# Changes to a minibinder against a bacterial RCK C-terminal domain-containing protein

Target sequence: MENRFRDYNLALFCGGRRVFASQGKGLRPLVECLDACRDLRDCVLHDKIMGLAAARLAADSGIVREIAARTASEPAARFLESRGIPLEAEGTVPAILTQDGSAVCPGERIALAVEDPVRFEKEIRAMLASGAAGIPAGQ

Starting binder sequence: NEAAAIADLLVRSFEAFGRMLRRRPPASFDEREFRRVRRRIERLARRGRLRAARRAFRRYARQLGDDAQDLFEDLFFQ

Predicted complex (target, then binder):
Amino acid sequence: MENRFRDYNLALFCGGRRVFASQGKGLRPLVECLDACRDLRDCVLHDKIMGLAAARLAADSGIVREIAARTASEPAARFLESRGIPLEAEGTVPAILTQDGSAVCPGERIALAVEDPVRFEKEIRAMLASGAAGIPAGQ
Amino acid sequence: NEAAAIADLLVRSFEAFGRMLRRRPPASFDEREFRRVRRRIERLARRGRLRAARRAFRRYARQLGDDAQDLFEDLFFQ
């Protein structure tokens, strides 16, 4: 019995060492992690909630060999399989919704709509910059 | 239409929540109660009452305990 997300929502392990960790929510901690660790390869990413936006960022970075999550979205799981990145998740959900349940989260909408990886990353970073503030609440 | 698509996602999310709960069910988990809540959520969502459906979902998760509530929050935060 383990709960790997007791002490963090996000962590990156390389060569068996934890090189990054965050208790932050949303996509900002992941972007910060991938930026800080841009020169690392073959790392294992632990991310409590793996949506498609997170999956695309991780895969496109070239840093991540394998992902462990608690919850993954169905599009994220399909995408990671197509990219050959193993995913361990306790369960999958059809989508990540806004806090009030009325829409798919903005980051997920961008990930579903924007196929081009360069434009995708640009739009995610623009969203984080305009919403600012490490978005501790939903996006 | 988009509202119908979101309603479908909400019902399917509740079903996924149930599958995850069944891996390590809370002591209070009862399959009959789960199905009753699922039907209520579905009726609300089909009538366009998405916020009410989400509230019923959240209330049910809270009644099951902190672990279920934490799992519920996975589905609605990004």
């Amino acid at each position: 019995m383990e709960n790997r997300f007791r002490d963090y929502n996000l962590a990156l392990f390389c060569g068996g060492r934890r090189v990054f960790a965050s208790q932050g929510k949303g996509l900002r901690p992941l972007v910060e992690c991938l930026d800080a660790c841009r020169d690392l390869r073959d790392c294992v990413l632990h991310d409590k909630i793996m949506g498609l936006a997170a999956a695309r960022l991780a895969a496109d970075s070239g840093i991540v060999r394998e992902i462990a999550a608690r919850t993954a979205s169905e599009p994220a799981a399909r995408f990671l399989e197509s990219r050959g990145i193993p995913l361990e998740a306790e369960g999958t959900v059809p989508a990540i919704l806004t806090q009030d349940g009325s829409a798919v989260c903005p980051g997920e909408r961008i990930a579903l709509a924007v196929e081009d990886p360069v434009r995708f990353e640009k739009e995610i970073r623009a969203m984080l910059a305009s919403g600012a503030a490490g978005i501790p609440a939903g996006q | 239409n988009e509202a119908a698509a979101i309603a479908d996602l909400l019902v399917r999310s509740f079903e996924a929540f149930g599958r995850m709960l069944r891996r390590r069910p809370p002591a209070s988990f009862d399959e009959r109660e789960f199905r009753r809540v699922r039907r209520r959520i579905e009726r609300l969502a089909r009538r366009g009452r998405l916020r009410a459906a989400r509230r019923a979902f959240r209330r049910y998760a809270r009644q099951l305990g902190d672990d279920a509530q934490d799992l519920f929050e996975d589905l609605f935060f990004q």

The target is a bacterial RCK C-terminal domain-containing protein, or possibly one domain of it, and the binder is a 78-residue minibinder. The site centres on a long target loop running from E90 to C105. Binder helix 1 lies along this loop, helix 3 reaches target Q99 and D100, and helix 4 meets both the loop and a neighbouring target patch formed by K48, I49, R70 and T71.

All structures and outcomes described here come from computation, not from measurement. Each mutant is built on and compared with the best design so far, initially the starting binder, and its changes are carried forward only where stated.

## L71D/D74L

With L71D/D74L, the modelled interaction gets weaker. In helix 4, binder D74 originally rests against target I49, forms a salt bridge with target R70 and hydrogen-bonds to target T71, while binder L71 only grazes the site. Leucine cannot make those polar contacts, a plausible cost, but the mutant cannot be placed reliably enough to examine its interface.

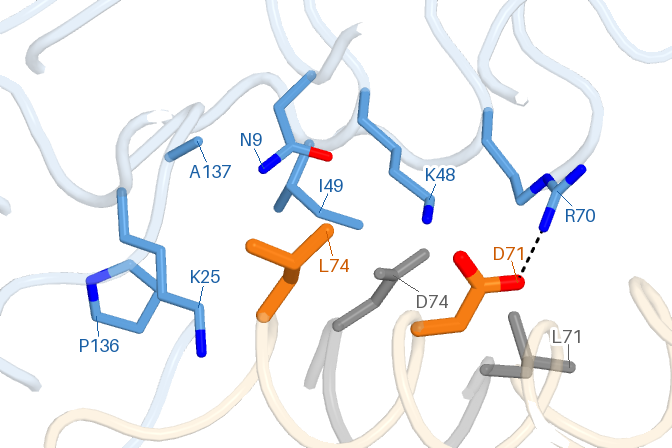
L71D/D74L, with old side chains in gray, new ones in orange and target residues, including K48, I49 and R70, in blue. In every panel, a dashed line is a polar contact in that particular model; the text counts only contacts that most of the models share.

## D70R/L71I

D70R/L71I also weakens the modelled interaction. Binder D70 pairs with target K48 and R70. Its arginine replacement finds target E90 but brings positive charge close to target R70, so repulsion may contribute. Binder I71 makes no lasting contact, and binder R24 leaves target M1.

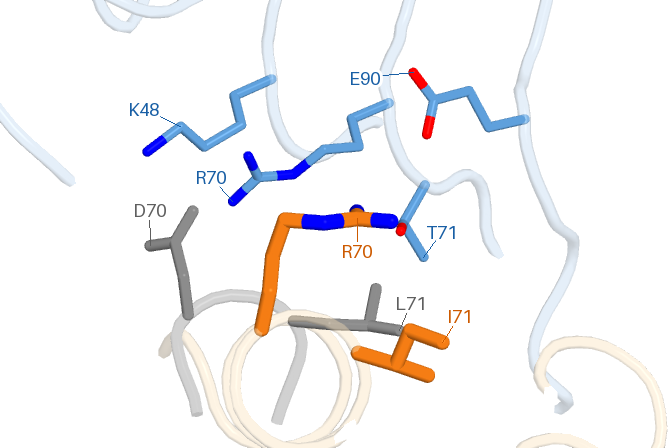
D70R/L71I beside target K48, R70, T71 and E90.

## R12L/D70W

The modelled interaction is weaker for R12L/D70W. Binder L12 still touches target P94 but lacks the arginine's salt bridge to target E74. Binder W70 merely brushes target R70, giving up the aspartate's salt bridges. Lost charge pairing at either position could explain the result, although binder D74 now pairs with target K48.

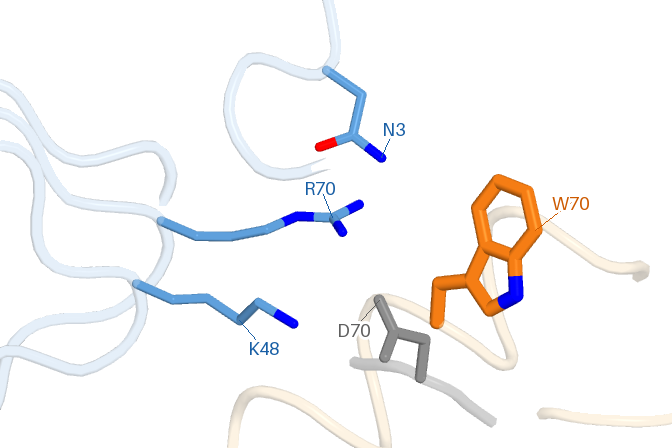
D70W with target N3, K48 and R70.

## I6L/L75F

I6L/L75F leaves the modelled interaction about the same. Binder residue 6 still lies against target S102 and A103. Binder residue 75 keeps its contact with target V93 and its backbone hydrogen bond to target L97, consistent with these hydrophobic replacements filling similar roles.

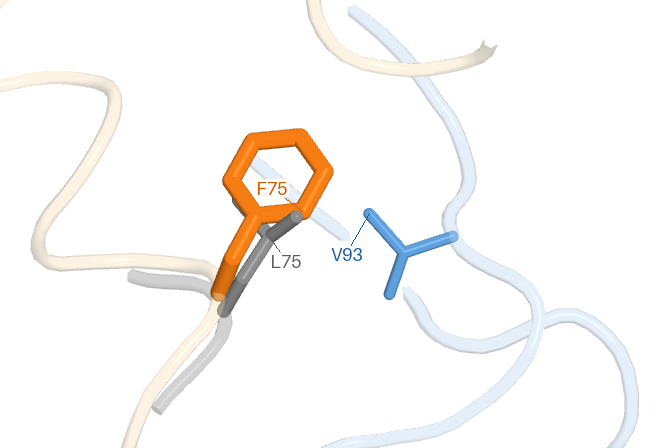
L75F next to target V93.

## L9Y/F76L

L9Y/F76L gives a weaker modelled interaction. Binder Y9 keeps the leucine's contacts with target P94 and A95 and adds target L97 and V104, while the smaller binder L76 loses target G101. Binder D70 also loses its salt bridges, so the gains along the target loop may be outweighed by losses elsewhere.

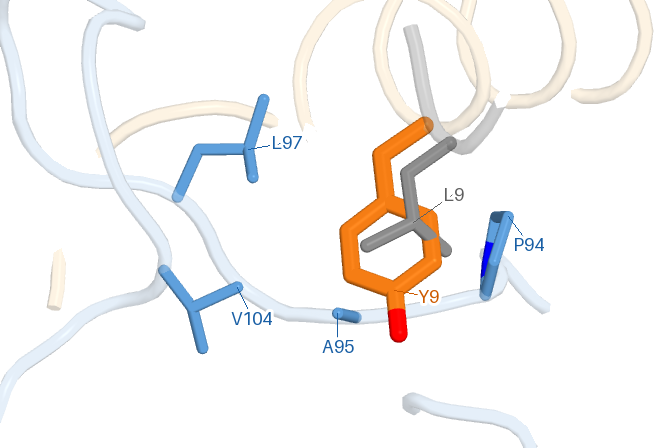
L9Y among target P94, A95, L97 and V104.

## L9F/D74Y

With L9F/D74Y, the modelled interaction gets much weaker. No reliable arrangement of the complex emerges, so the new contacts are unknown. Removing the charge that pairs binder D74 with target R70 is a likely cause, though extra bulk beside target P94 and A95 may also matter.

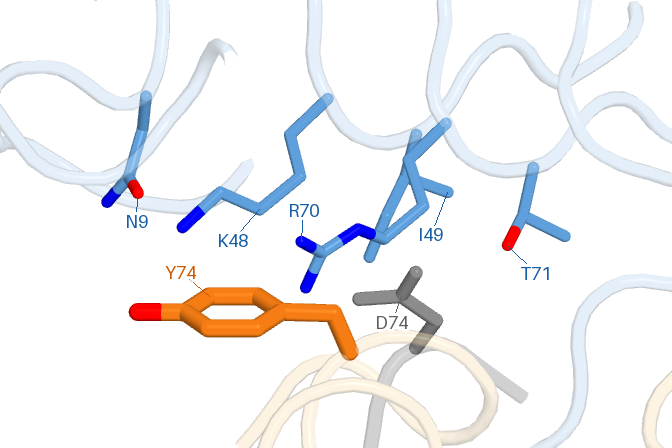
D74Y near target K48, I49, R70 and T71.

## L75M/F77P

L75M/F77P strengthens the modelled interaction, and both changes are carried forward. Binder M75 preserves the leucine's contacts with target V93 and L97. In the binder's terminal loop, F77 only skims the target, whereas P77 settles against target I96 and C105. Binder L10 also gains contact with target L97. Proline may steady the terminal loop in a shape that fits, but neither change is tested alone.

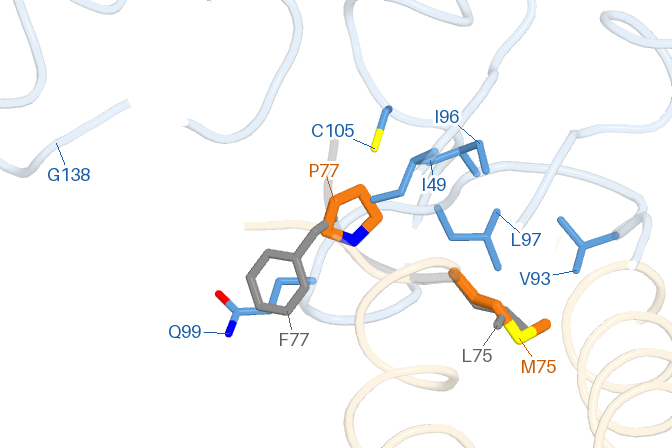
L75M/F77P with target residues including V93, I96, L97 and C105.

## L10I

The modelled interaction gets stronger with L10I, which joins the best design so far. Binder L10 sits against target L97, while I10 only lightly touches target L97 and G101, and neighbouring binder L9 now reaches target L97. The β-branched side chain may adjust how helix 1 sits, since its own contacts do not explain the gain.

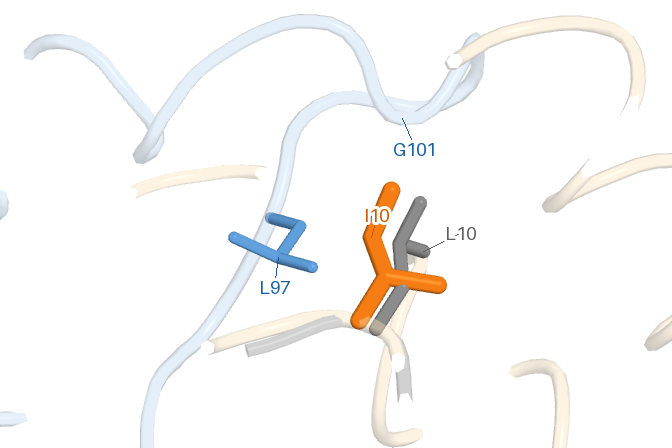
L10I beside target L97 and G101.

## R54K/F76Y

R54K/F76Y makes the modelled interaction much weaker. Binder K54 keeps the hydrogen bond to the target Q99 backbone and engages that residue further, but loses the arginine's contacts with target D100 and G101. Binder Y76 also loses target G101, and binder L9 leaves target L97. This turn of the target appears sensitive even to conservative changes.

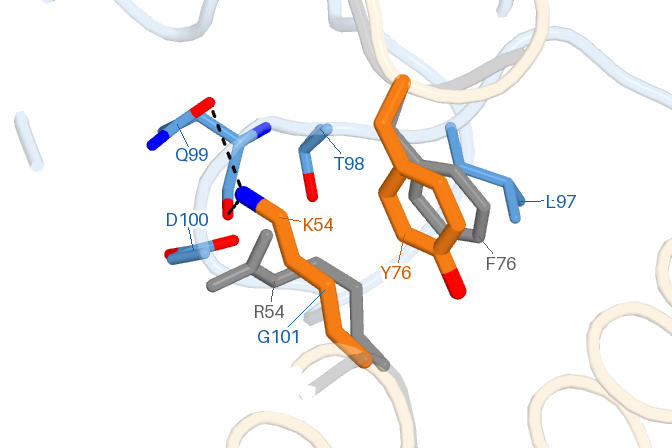
R54K/F76Y along target residues L97 to G101.

## I10P/R54S

A much weaker modelled interaction follows from I10P/R54S. Binder S54 still hydrogen-bonds to the target Q99 backbone and touches target D100, but no longer reaches target G101. Binder P10 has no persistent contact, and proline probably distorts helix 1, which would fit binder I6 and S13 losing target A103 and P94, respectively.

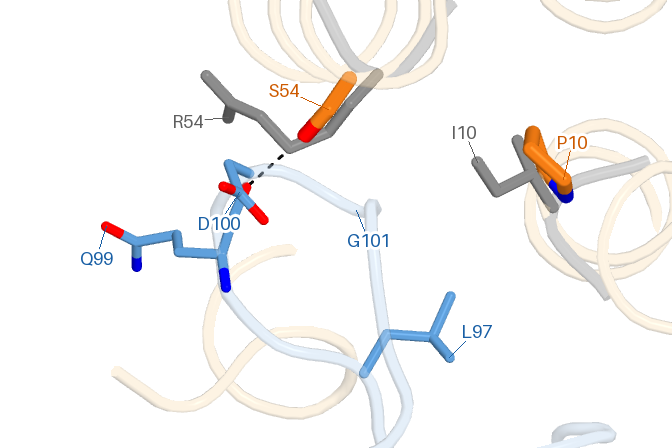
I10P/R54S with target L97, Q99, D100 and G101.

## D74F/P77D

For D74F/P77D, the modelled interaction is far weaker. Binder F74 lies against target K48 and R70 but cannot form the aspartate's salt bridge. Binder D77 gives up target I96 and makes backbone hydrogen bonds to target L97 and Q99, while binder M75 loses its own bond to target L97. Both the lost charge pair and the shifted backbone pairing may contribute.

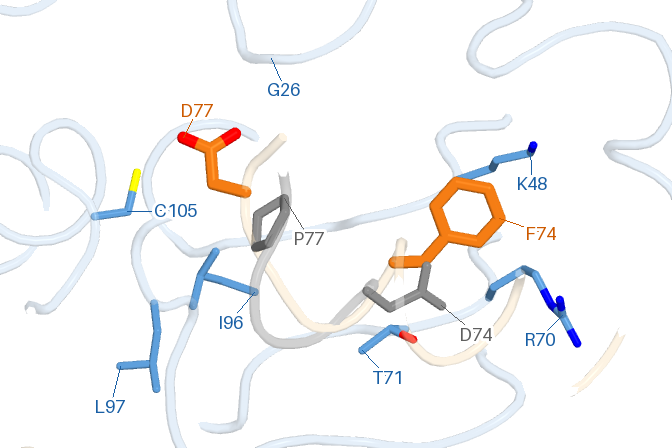
D74F/P77D with target residues including K48, R70, T71, I96 and L97.

## R12F

R12F alone weakens the modelled interaction greatly. Phenylalanine keeps the contact with target P94 but loses the salt bridge to target E74, and the pairing of binder R51 with target D100 also disappears. Position 12 appears to benefit from a positive charge that nonpolar contact cannot replace.

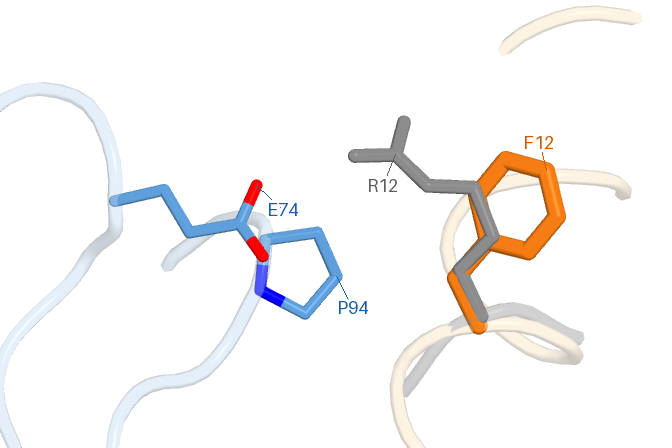
R12F beside target E74 and P94.

## L9I/Q78F

With L9I/Q78F, the modelled interaction gets weaker. Binder I9 retains target A95 and L97 but loses target P94. Binder F78 exchanges the glutamine's contact with target Q99 for target K25, G26, C105 and Q139, and binder D70 gains salt bridges. Given these gains, the contacts do not clearly explain the outcome.

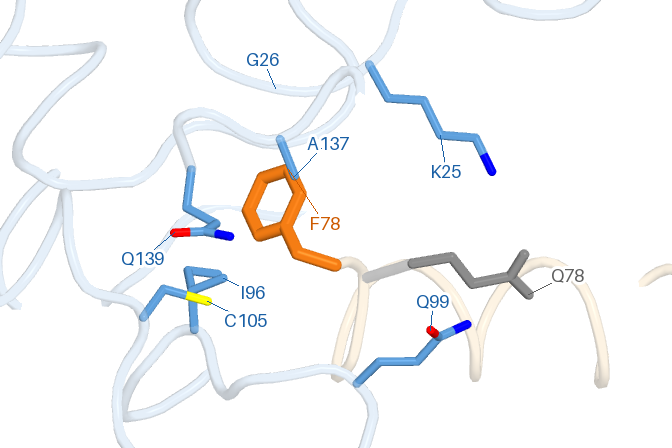
Q78F among target residues including K25, G26, Q99, C105 and Q139.

## I6L/A16S

I6L/A16S yields a weaker modelled interaction. Binder L6 meets target S102 and A103 as isoleucine does. Binder S16 stays against target V93 and adds a hydrogen bond to the target T92 backbone. Burying a hydroxyl beside valine may cost more than this bond returns, though the contacts show no obvious defect.

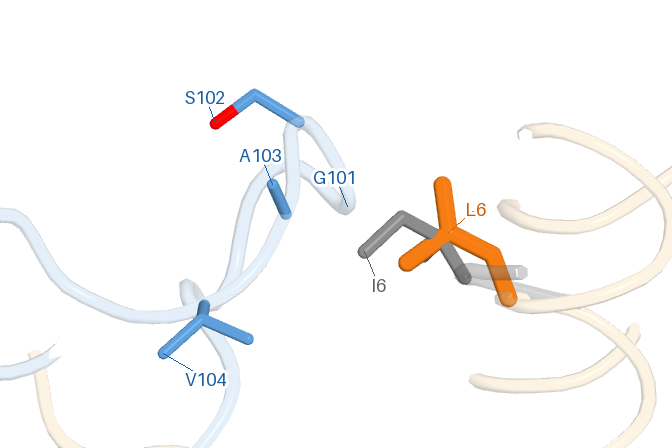
I6L alongside target residues G101 to V104.

## M75Q/Q78M

The modelled interaction weakens with M75Q/Q78M. Binder Q75 keeps the backbone hydrogen bond to target L97 but sets a polar amide against hydrophobic target V93, a possible penalty. Binder M78 trades packing against target Q99 for a backbone hydrogen bond to it and touches target P136. Binder L9 loses target L97.

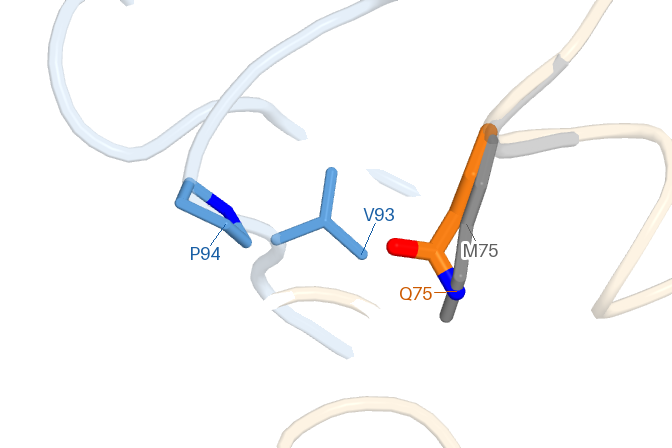
M75Q next to target V93 and P94.

## R58E/M75F

R58E/M75F produces a stronger modelled interaction and becomes the best design so far. Binder residue 58, in helix 3, has no stable target contact before or after, and binder F75 repeats the methionine's contacts. Elsewhere, binder M20 gains target E90 and binder D70 pairs with target R70, so the benefit may be indirect.

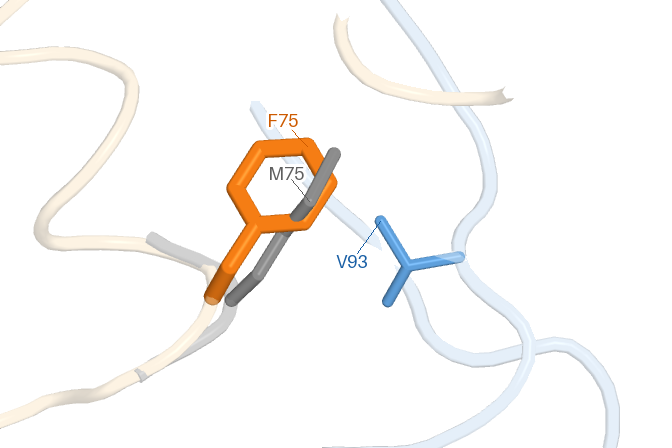
M75F beside target V93.

## M20I/F75M

With M20I/F75M, the modelled interaction gets stronger again, and both changes are kept. Binder I20 stays against target G91 but loses target E90, while the restored binder M75 holds the same contacts with target V93 and L97. The contacts do not explain the gain. Because position 75 is back to methionine, however, the net improvement over the L10I mutant belongs to R58E and M20I together.

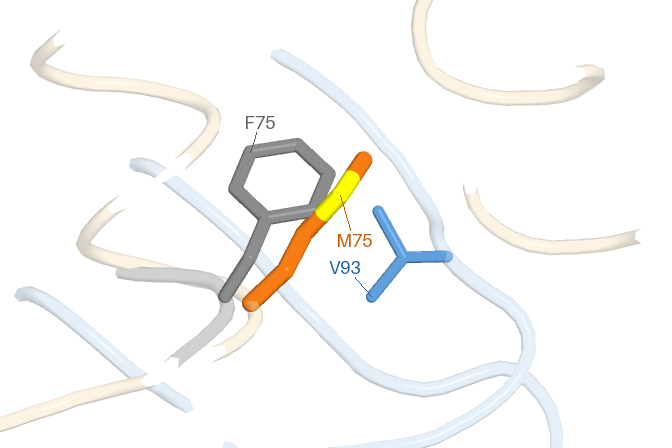
F75M beside target V93.

## S13V/P77D

S13V/P77D leaves the modelled interaction far weaker. Binder V13 meets target P94 more closely than serine does, but binder D77 only skims target I96, where proline fits closely. Binder E2 also loses a salt bridge to target R109. Both mutants containing P77D fare very poorly, which casts suspicion on that change without isolating it.

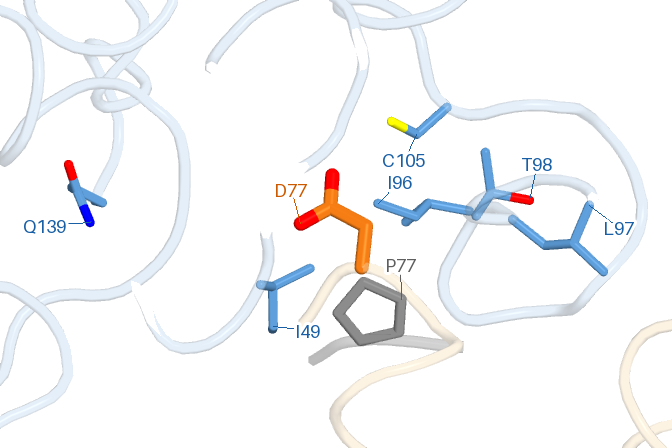
P77D with target residues including I96, L97, T98 and C105.

## D67E

The modelled interaction is essentially unchanged by D67E, which is not carried forward. Binder D67 in helix 4 touches target M1, whereas E67 has no consistent partner, suggesting that this contact contributes little.

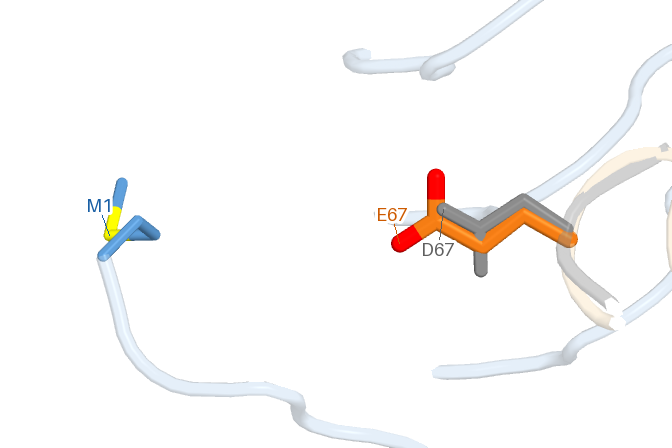
D67E near target M1.

## The final design and what the target favors

The best design overall is the M20I/F75M mutant, which differs from the start by L10I/M20I/R58E/L75M/F77P. Its modelled interaction is far stronger than that of the starting binder, and its interface is predicted with confidence.

Final binder sequence: NEAAAIADLIVRSFEAFGRILRRRPPASFDEREFRRVRRRIERLARRGRLRAARRAFERYARQLGDDAQDLFEDMFPQ

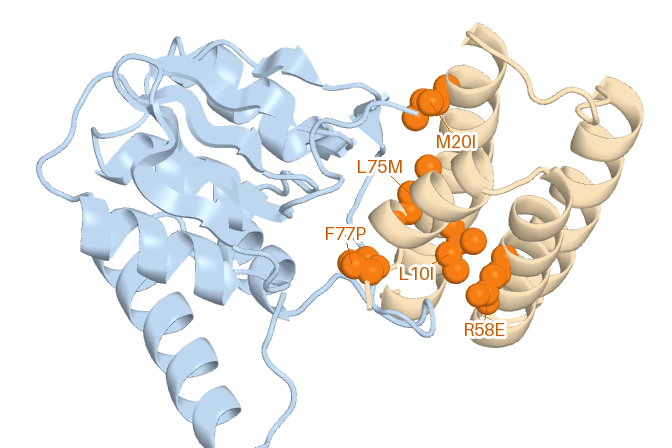
The final complex, with the target in pale blue, the binder in pale orange and side chains that differ from the start as orange spheres.

The predictions favor close nonpolar contact along the long target loop. Binder I6 covers target S102 and A103, binder L9 meets target A95, and binder I20 meets target G91. Isoleucine is preferred to leucine at binder position 10, despite little direct contact. Binder position 75 suits a hydrophobic side chain, such as methionine or phenylalanine, against target V93, with its backbone bonded to target L97. Beyond it, the favored binder residues are F76 against target L97 and G101, and P77 against target I96.

Around these contacts, the predictions favor complementary charges. Binder D70 and D74 face target R70, with the latter aspartate also hydrogen-bonding to target T71, and binder R51 and R54 engage the target turn from Q99 to G101. Arginine is also preferred at binder position 12, although its salt bridge to target E74 is not among the final contacts.

The predictions argue against hydrophobic replacements at binder positions 12, 70 and 74, and against positive charge at 70. Proline at binder position 10, glutamine at 75, aspartate at 77 and the tested replacements of binder L9, R54 and F76 also accompany weaker modelled interactions. Apart from R12F, these warnings all rest on paired changes, so each is provisional.